Side-chain swaps in an antibody Fv against a cold-shock domain

How does an antibody grip a small protein whose surface mixes exposed aromatic rings with charged side chains? Rings favor close nonpolar cover, while charges and open backbone groups need polar partners or water. The target here, a cold-shock DNA-binding domain protein from Rhodospirillales, presents this mixture across its strands and the neighboring loops and helix.

Target sequence: MAFGTVKWFNATKGYGFIQPEDGSKDVFLHVSDVQRSGLREPREGERLQYDLQQGQQGKVSATNLRQA

Starting Fv: VH: QVQLVESGGGVVRPGRSLRLSCAASGFTFSSYPMNWVRQAPGKGLEWVAYINKDGSEKYYRDSVKGRFTISRDDSKNTLYLQMNSLRTEDTAVYYCARLDVPELDDDIDFDFESVWGLGTTVTVSS VL: DIVMTQSPLSLSVTPGEPASISCRSSQSLVASKSFSLLDWYLQKPGHSPQLLIYLDSLRVSGVPDRFSGSGSGTEYTLKISRVEAEDVGVYYCMQDLRPPLTFGQGTKLEIK

Here is the predicted structure of the unmutated complex.
């Protein structure tokens, strides 16, 4: 369970980034996970709660999104 | 087997019109924004136009605004570029492109891919 | 418009030697602390362009790890640690932060 702020999100491109509150590496946010979580489109500055998933090349993605 | 195939290029005189088509297959076309990118002979790549997935936003390079119209027909998996009032500087190979869109796989990992057609040649000359 | 400026515009490299291509943008391309919206494309002779690097530093699947991207702000670099004959072509940086999308002028890589 983690918290972070949406830094950039582009609904047309279908992805964005979350800056974690703990100062760790930026987290990738895919529009599919927004939709699966039942959330409206994220906006810059919005605080989210989420789970972390680790990918290749040090990529980290957010899943199970919730408004904080 | 993701594929984009352009057609509609040709040789025309200045002031005439052409309509380019781009047939998409192997992916869910309606889910992706699409672009036209051109390349004049011996020159670099030049972005021309963009359309988002529902067609509500369209952007053009300044030199083609008012002359070119990008459109899409998702029921036919086809992207279009209507080119009016063609000029000699519009001479180029025109590529249909799905640029820099992430593909999310089952492991919640993603990779960006670009998909380009082979291009269709437009020659505008007297 | 965000202007993208590449240097050098032409490179001639002995096989096995490194190559480095720079790209400067007229505005910051930073999207997050870790990533900028700066992509690198390769157009091999007679072919359509292909994406090599996205988000300034991430390799597309299947791209050899001798290709690496780095940079932040307005300065970006593509490095090839050991150039091979198959690397011949024209390299373009592109910004995708905001329309209009813009490419650098291209850098032609040739083998000596």
């Amino acid at each position: 369970m983690a918290f972070g702020t949406v830094k950039w999100f582009n609904a047309t491109k279908g992805y964005g980034f979350i800056q974690p509150e703990d100062g760790s590496k930026d987290v990738f946010l895919h529009v599919s996970d927004v939709q699966r979580s039942g959330l409206r489109e994220p906006r810059e500055g919005e605080r989210l709660q989420y789970d972390l998933q680790q990918g290749q090349q040090g990529k980290v993605s957010a899943t199970n999104l919730r408004q904080a | 087997q993701v594929q984009l195939v352009e057609s509609g290029g040709g040789v025309v005189r200045p002031g005439r019109s052409l309509r380019l088509s781009c047939a998409a297959s192997g992916f869910t076309f309606s889910s992706y924004p699409m672009n036209w990118v051109r390349q004049a002979p011996g020159k670099g790549l030049e972005w021309v136009a963009y359309i988002n997935k529902d067609g509500s936003e369209k952007y053009y390079r300044d030199s083609v605004k008012g002359r070119f119209t990008i459109s899409r027909d998702d029921s036919k998996n086809t992207l279009y570029l209507q080119m009016n009032s063609l000029r000699t500087e519009d001479t180029a190979v025109y590529y249909c492109a799905r640029l820099d869109v992430p593909e999310l796989d089952d492991d919640i990992d993603f990779d960006f891919e670009s998909v380009w057609g082979l291009g269709t040649t437009v020659t505008v000359s007297s | 418009d965000i202007v993208m400026t590449q240097s050098p515009l032409s490179l001639s490299v002995t096989p096995g030697e490194p190559a480095s291509i720079s790209c400067r943008s007229s505005q910051s391309l930073v999207a997050s602390k870790s990533f900028s919206l700066l992509d690198w494309y390769l157009q091999k002779p007679g072919h359509s362009p292909q994406l090599l690097i996205y988000l300034d530093s991430l390799r597309v699947s299947g791209v050899p790890d001798r290709f690496s991207g780095s940079g932040s702000g307005t300065e970006y670099t593509l490095k090839i640690s050991r150039v091979e004959a198959e690397d011949v072509g024209v390299y373009y940086c592109m910004q995708d932060l905001r329309p209009p999308l813009t490419f650098g002028q291209g850098t032609k890589l040739e083998i000596k």

Binder residues carry a VH or VL label and are numbered sequentially along each chain. All structures and binding changes are computed predictions, and none is measured. Each variant is compared with the parent sequence, meaning the best design up to that point.

What is the predicted effect of VH F110W with VL D56S on binding? Positive. In CDR-H3, VH F110 rests against target F28 and K59 and hydrogen bonds to K59 through its backbone. Tryptophan keeps these contacts, and its broader ring may cover the phenyl ring and the lysine's carbon chain more fully. VL position 56, in CDR-L2, has no lasting target contact as either residue, though removing its charge could matter indirectly. Both swaps enter the parent sequence.

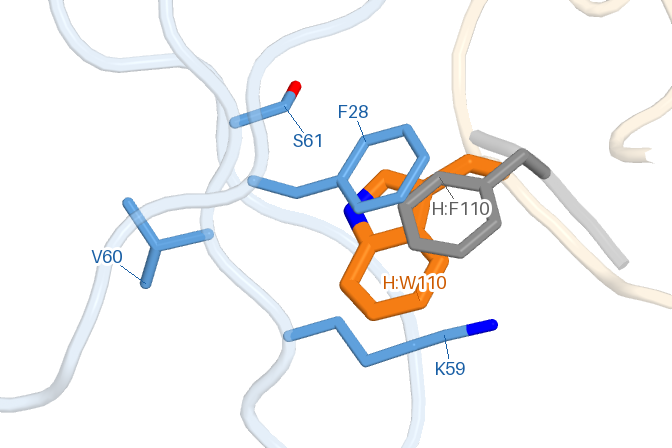
VH F110W, with the old side chain in gray, the new one in orange, and target F28, K59, V60 and S61 in blue. Dashes in these pictures mark polar contacts in a single prediction; some don't hold up in repeat predictions, and the text doesn't count them.

True or false: VL A31P with VL L37A changes predicted binding very little. False; it deteriorates sharply. In the parent's CDR-L1, VL A31 sits against target W8 and F17, and VL L37 against target W8, K13 and Y15. The variant cannot be placed reliably, so its contacts are unknown. Proline may distort the loop, and alanine removes most of a side chain that covers aromatic surface. Neither swap is kept.

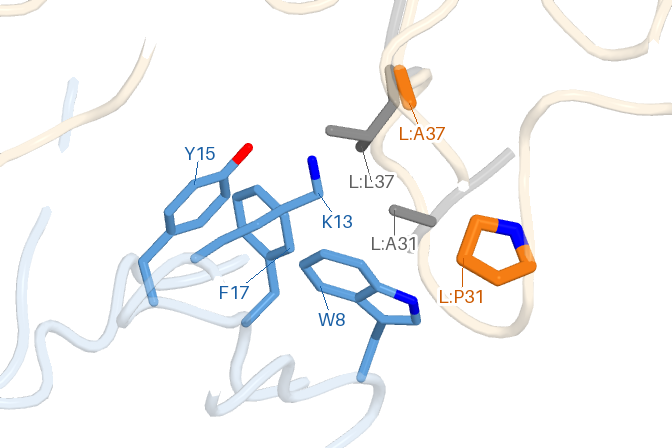
VL A31P and L37A, overlaid on the parent's pose beside target W8, K13, Y15 and F17.

VL Y54D with VL S57N would impair recognition of the target. True? True, and the predicted loss is large. VL Y54, a framework residue, hydrogen bonds to target K59, while VL S57 only grazes target Q57. No dependable arrangement emerges for the variant. An aspartate near a lysine sounds attractive, but it is much shorter than tyrosine and may supply neither the reach nor the bulk. The parent sequence stands.

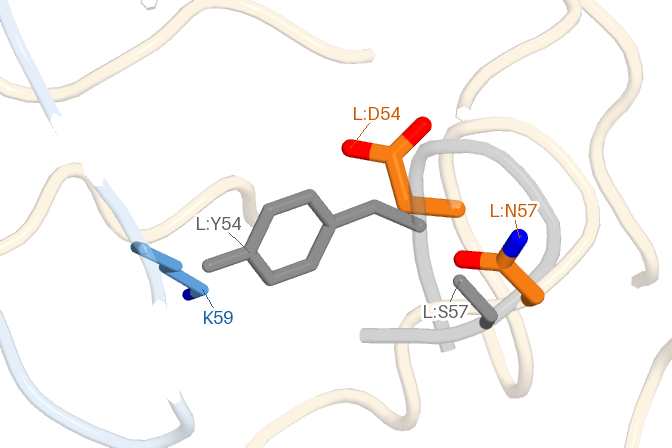
VL Y54D and S57N with target K59.

How do VL A31W and VL R59Q affect modelled binding? Negatively, and by a wide margin. The parent tucks VL A31 against target W8 and F17, and the backbone of VL R59 hydrogen bonds to target Q57. The variant's placement is too uncertain to show what becomes of either contact. One plausible reading is that tryptophan cannot fit where a methyl group meets the target's rings. Both swaps are dropped.

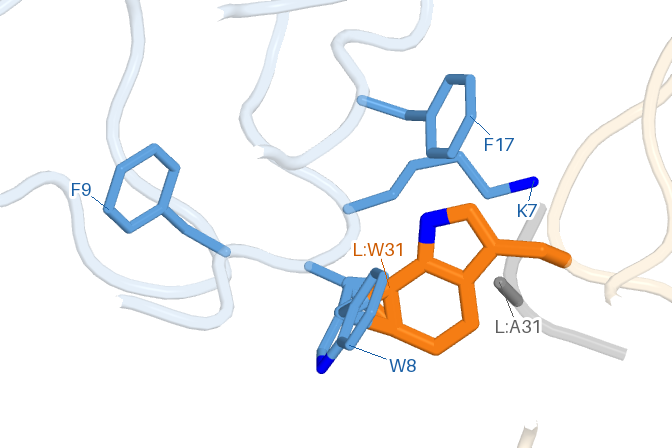
VL A31W with target K7, W8, F9 and F17.

True or false: VL A31L with VL L37E leaves predicted binding about the same. False; it deteriorates. VL L31 still touches target W8 and F17. VL E37 trades leucine's contacts with target W8, K13 and Y15 for a salt bridge to K13 and a hydrogen bond to Y15. Elsewhere, VL gains contacts with target G23 and Y15, but VH Y50 and E57 lose theirs with target T12. The new polar bonds may not repay the cost of putting a charge on an aromatic patch. The parent is unchanged.

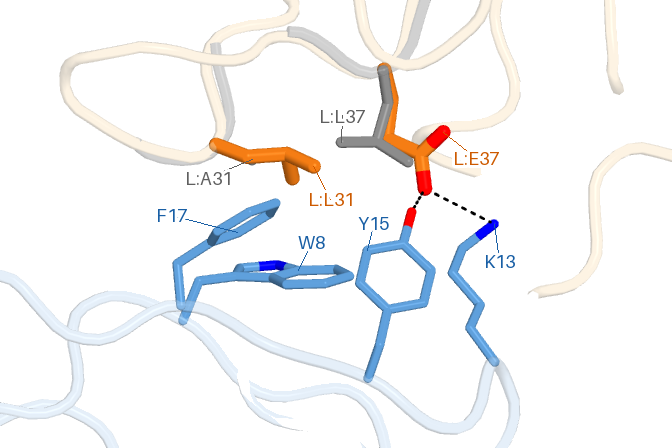
VL A31L and L37E with target W8, K13, Y15 and F17.

VH D100N with VH I108H would impair recognition. True? Not true; recognition is predicted to improve. VH I108 only brushes target Q53, Q54 and G55. Histidine at this CDR-H3 position hydrogen bonds to target D33, lies against D33, Q53 and T63, and bonds through its backbone to target S61. A compact polar ring appears to suit these polar neighbors better than a hydrocarbon does. VH position 100 makes no persistent contact before or after, and its share cannot be separated out. Both swaps are carried forward.

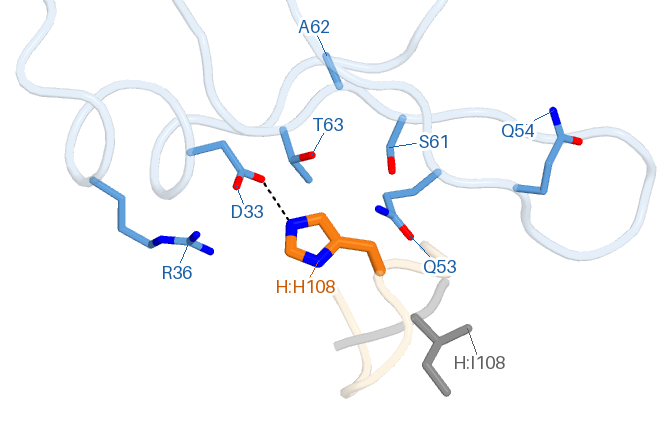
VH I108H with target D33, R36, Q53, S61 and T63.

What is the expected effect of VL S32I with VL Y54E on binding? Negative. VL S32 touches target F17 and D26 and hydrogen bonds to D26. Isoleucine reaches further, to target K7, I18 and Q19, but has no hydroxyl to offer the aspartate. VL E54 loses the tyrosine's now faint contact with target K59, and VH W110 loses a hydrogen bond to the backbone of target V60. The extra nonpolar contact seems not to offset these losses, and the variant is set aside.

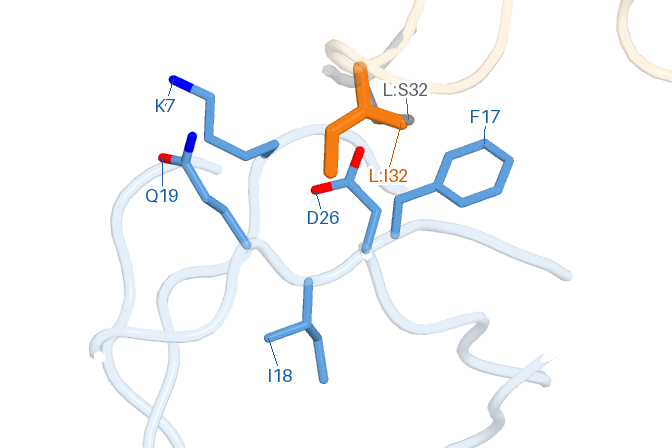
VL S32I with target K7, F17, I18, Q19 and D26.

True or false: VH L104K with VH D109L makes little difference to computed binding. False; it weakens. VH L104 leans on target H30, whereas lysine ends up near the like charge of target R36. VH L109 spreads along the target from Q53 to S61 but gives up aspartate's salt bridge to K59 and its hydrogen bond to the Q56 backbone. VH H108 also loses its bonds to target D33 and S61. Although VH D111 picks up a salt bridge to target K59, poorer polar matching overall is a likely cause. The parent stays.

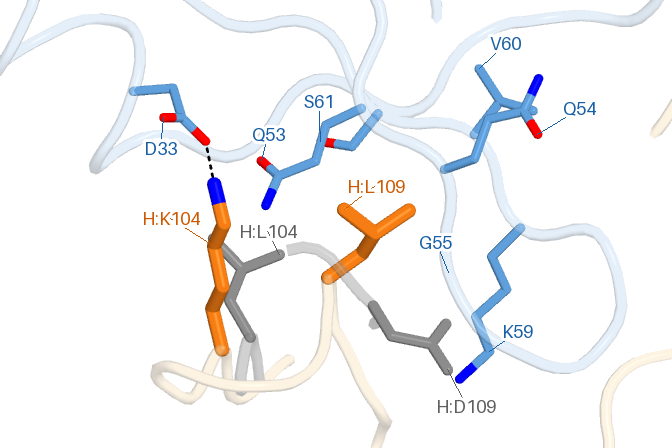
VH L104K and D109L with target D33, Q53, G55, K59 and S61.

VH E57Q with VH H108R would impair recognition. True? True, recognition is predicted to suffer. VH position 57, in CDR-H2, skims target T12 either way. VH R108 keeps contact with target Q53, but loses histidine's bonds to target D33 and S61 and brings a positive charge close to target R36. VH P102 also gains contact with target F28 while losing its backbone bond to H30. As with VH L104K, repulsion from target R36 may contribute. Neither swap is retained.

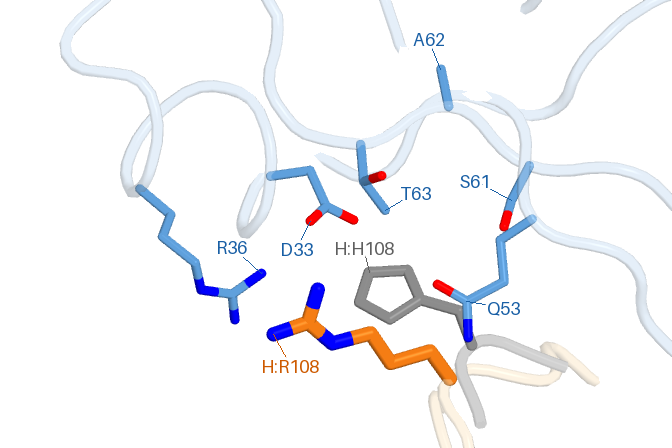
VH H108R with target D33, R36, Q53, S61 and T63.

What is the predicted effect of VH F112Y with VL L55I on binding? Negative, strongly so. VH F112 contacts target Y15 and F28; tyrosine adds a hydrogen bond to Y15 but leaves F28. VL L55 spans target Y15 and F17, while isoleucine reaches only F17. VH W110 loses its bond to target V60, although VH P102 and VL S34 gain contacts. The size of the drop suggests that the aromatic face is sensitive to small changes in shape. The parent sequence is kept.

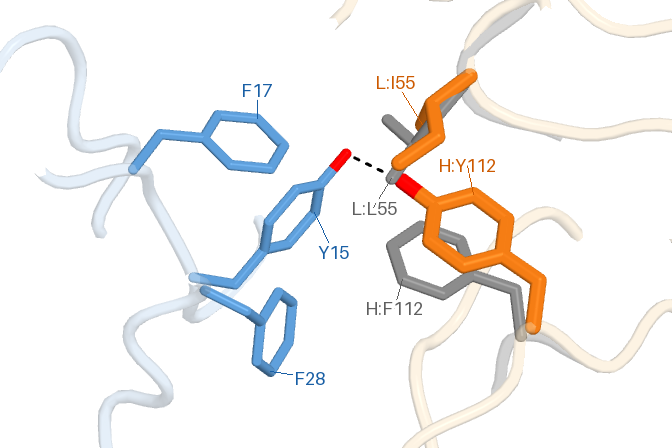
VH F112Y and VL L55I with target Y15, F17 and F28.

True or false: VH W110N with VL A31M hardly alters modelled binding. False; it deteriorates greatly. VH N110 still meets target F28 and K59 and keeps the backbone bond to K59, but lacks tryptophan's broad ring and its bond to target V60. VL M31 touches target W8 and F17, as alanine does. Nearby, VH H108 loses contacts with target D33 and S61. Thinner cover over target F28, crowding at VL position 31, or both could be responsible. The swaps are discarded.

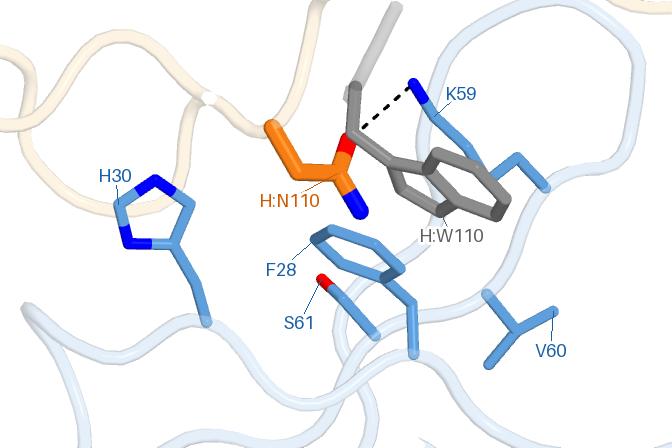
VH W110N with target F28, H30, K59, V60 and S61.

VL Y54R with VL R59S would impair recognition. True? True, and severely in the prediction. VL Y54 lightly touches target K59, and arginine there finds no stable partner. VL S59 only brushes target Q57, without the parent's backbone hydrogen bond. These modest changes do not fully explain so large a loss. Since variants with either charge at VL position 54 lose, the tyrosine may help support the adjacent loop, though it is never changed alone. The parent carries on.

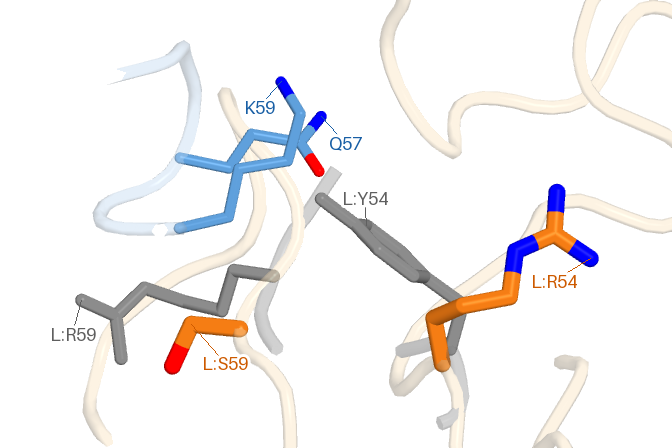
VL Y54R and R59S with target Q57 and K59.

What is the computed effect of VH D111V with VL K33S on binding? Positive. VL K33 bonds to target D26 only through its backbone. Serine keeps that bond, settles against D26 and adds a hydrogen bond to its backbone, so a short hydroxyl side chain seems to fit this target loop well. VH position 111 just grazes target K59 as either residue. VL L58 gains contact with target Q57, while VH H108 and W110 lose their bonds to target S61 and V60, which therefore appear dispensable. Both swaps join the parent sequence.

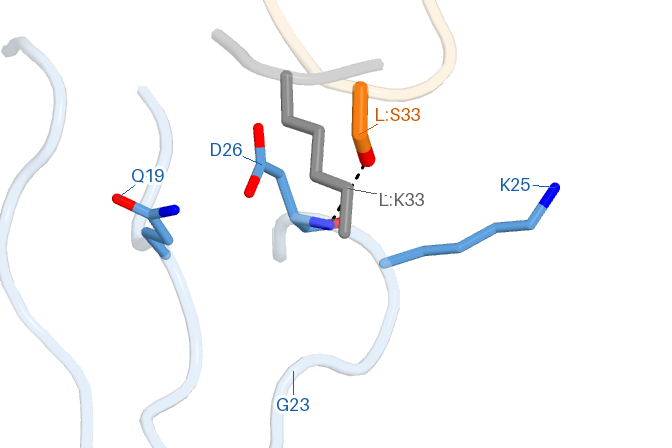
VL K33S with target Q19, G23, K25 and D26.

True or false: VH P102N with VH L104H changes predicted binding very little. False; it falls steeply. VH P102 lies against target Y15 and H30 and makes a backbone hydrogen bond to H30, which VH L104 also touches. The variant yields no trustworthy complex to inspect. Losing proline may loosen CDR-H3, and both swaps put polar groups where nonpolar side chains cover the target's rings. Neither is adopted.

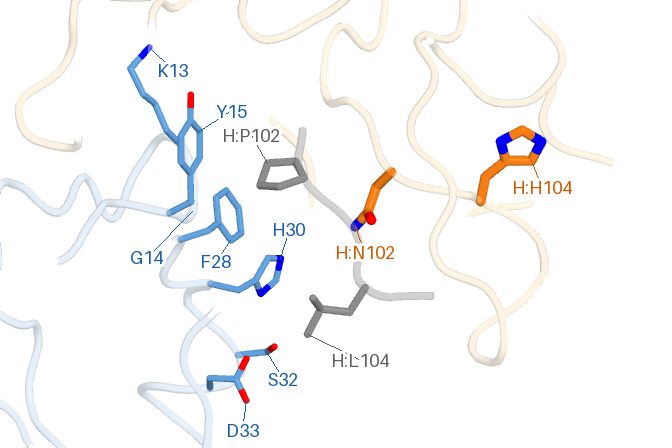
VH P102N and L104H, overlaid on the parent's pose beside target Y15, F28, H30, S32 and D33.

VH N52E with VH D109E would impair recognition. True? True, recognition is expected to weaken. VH N52 has no regular target contact, whereas glutamate touches and hydrogen bonds to target T12. VH E109 preserves aspartate's salt bridge to target K59 and its bond to the Q56 backbone. The contacts look no poorer and do not explain the loss. The parent sequence remains.

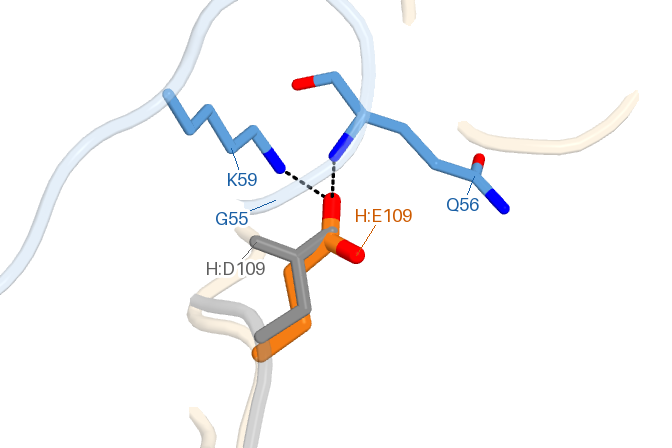
VH D109E with target G55, Q56 and K59.

The best design overall carries VH D100N, I108H, F110W and D111V with VL K33S and D56S. It is predicted to bind far better than the starting Fv, and its interface is modelled with confidence.

Its sequence: VH: QVQLVESGGGVVRPGRSLRLSCAASGFTFSSYPMNWVRQAPGKGLEWVAYINKDGSEKYYRDSVKGRFTISRDDSKNTLYLQMNSLRTEDTAVYYCARLNVPELDDDHDWVFESVWGLGTTVTVSS VL: DIVMTQSPLSLSVTPGEPASISCRSSQSLVASSSFSLLDWYLQKPGHSPQLLIYLSSLRVSGVPDRFSGSGSGTEYTLKISRVEAEDVGVYYCMQDLRPPLTFGQGTKLEIK

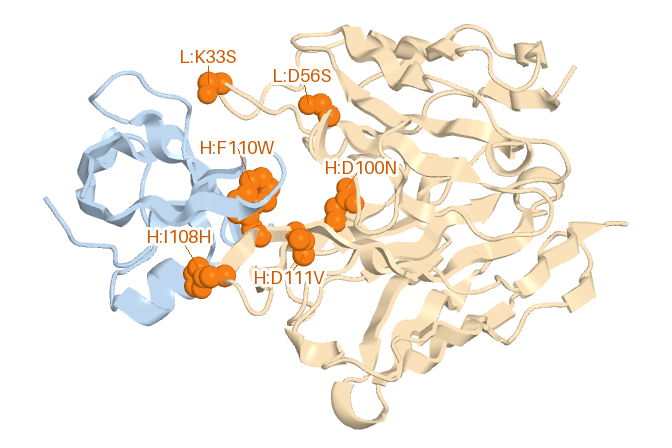
The whole final complex, with the target in pale blue, the binder in pale orange and the side chains that differ from the start as orange spheres.

What does this target want from a binder? Because the swaps come in pairs, each preference is an inference. Over target Y15, F28 and H30, the predictions favor rings and nonpolar side chains from CDR-H3: VH P102, L104, W110 and F112. Beside them, they favor compact polar partners, with VH H108 for target D33 and VH D109 for target K59 and the Q56 backbone.

On the VL side, they favor a small A31 against target W8, F35 against target F17, and serines at positions 32 and 33 beside target D26. VL Y54, R59 and D96 supply polar links to target K59, Q57 and K13, respectively, and the leucines at VL positions 37 and 55 are best retained. The predictions disfavor bulk or proline at VL position 31, a charge at VL position 54, positive side chains near target R36, and even conservative swaps that thin the cover over the target's aromatic rings.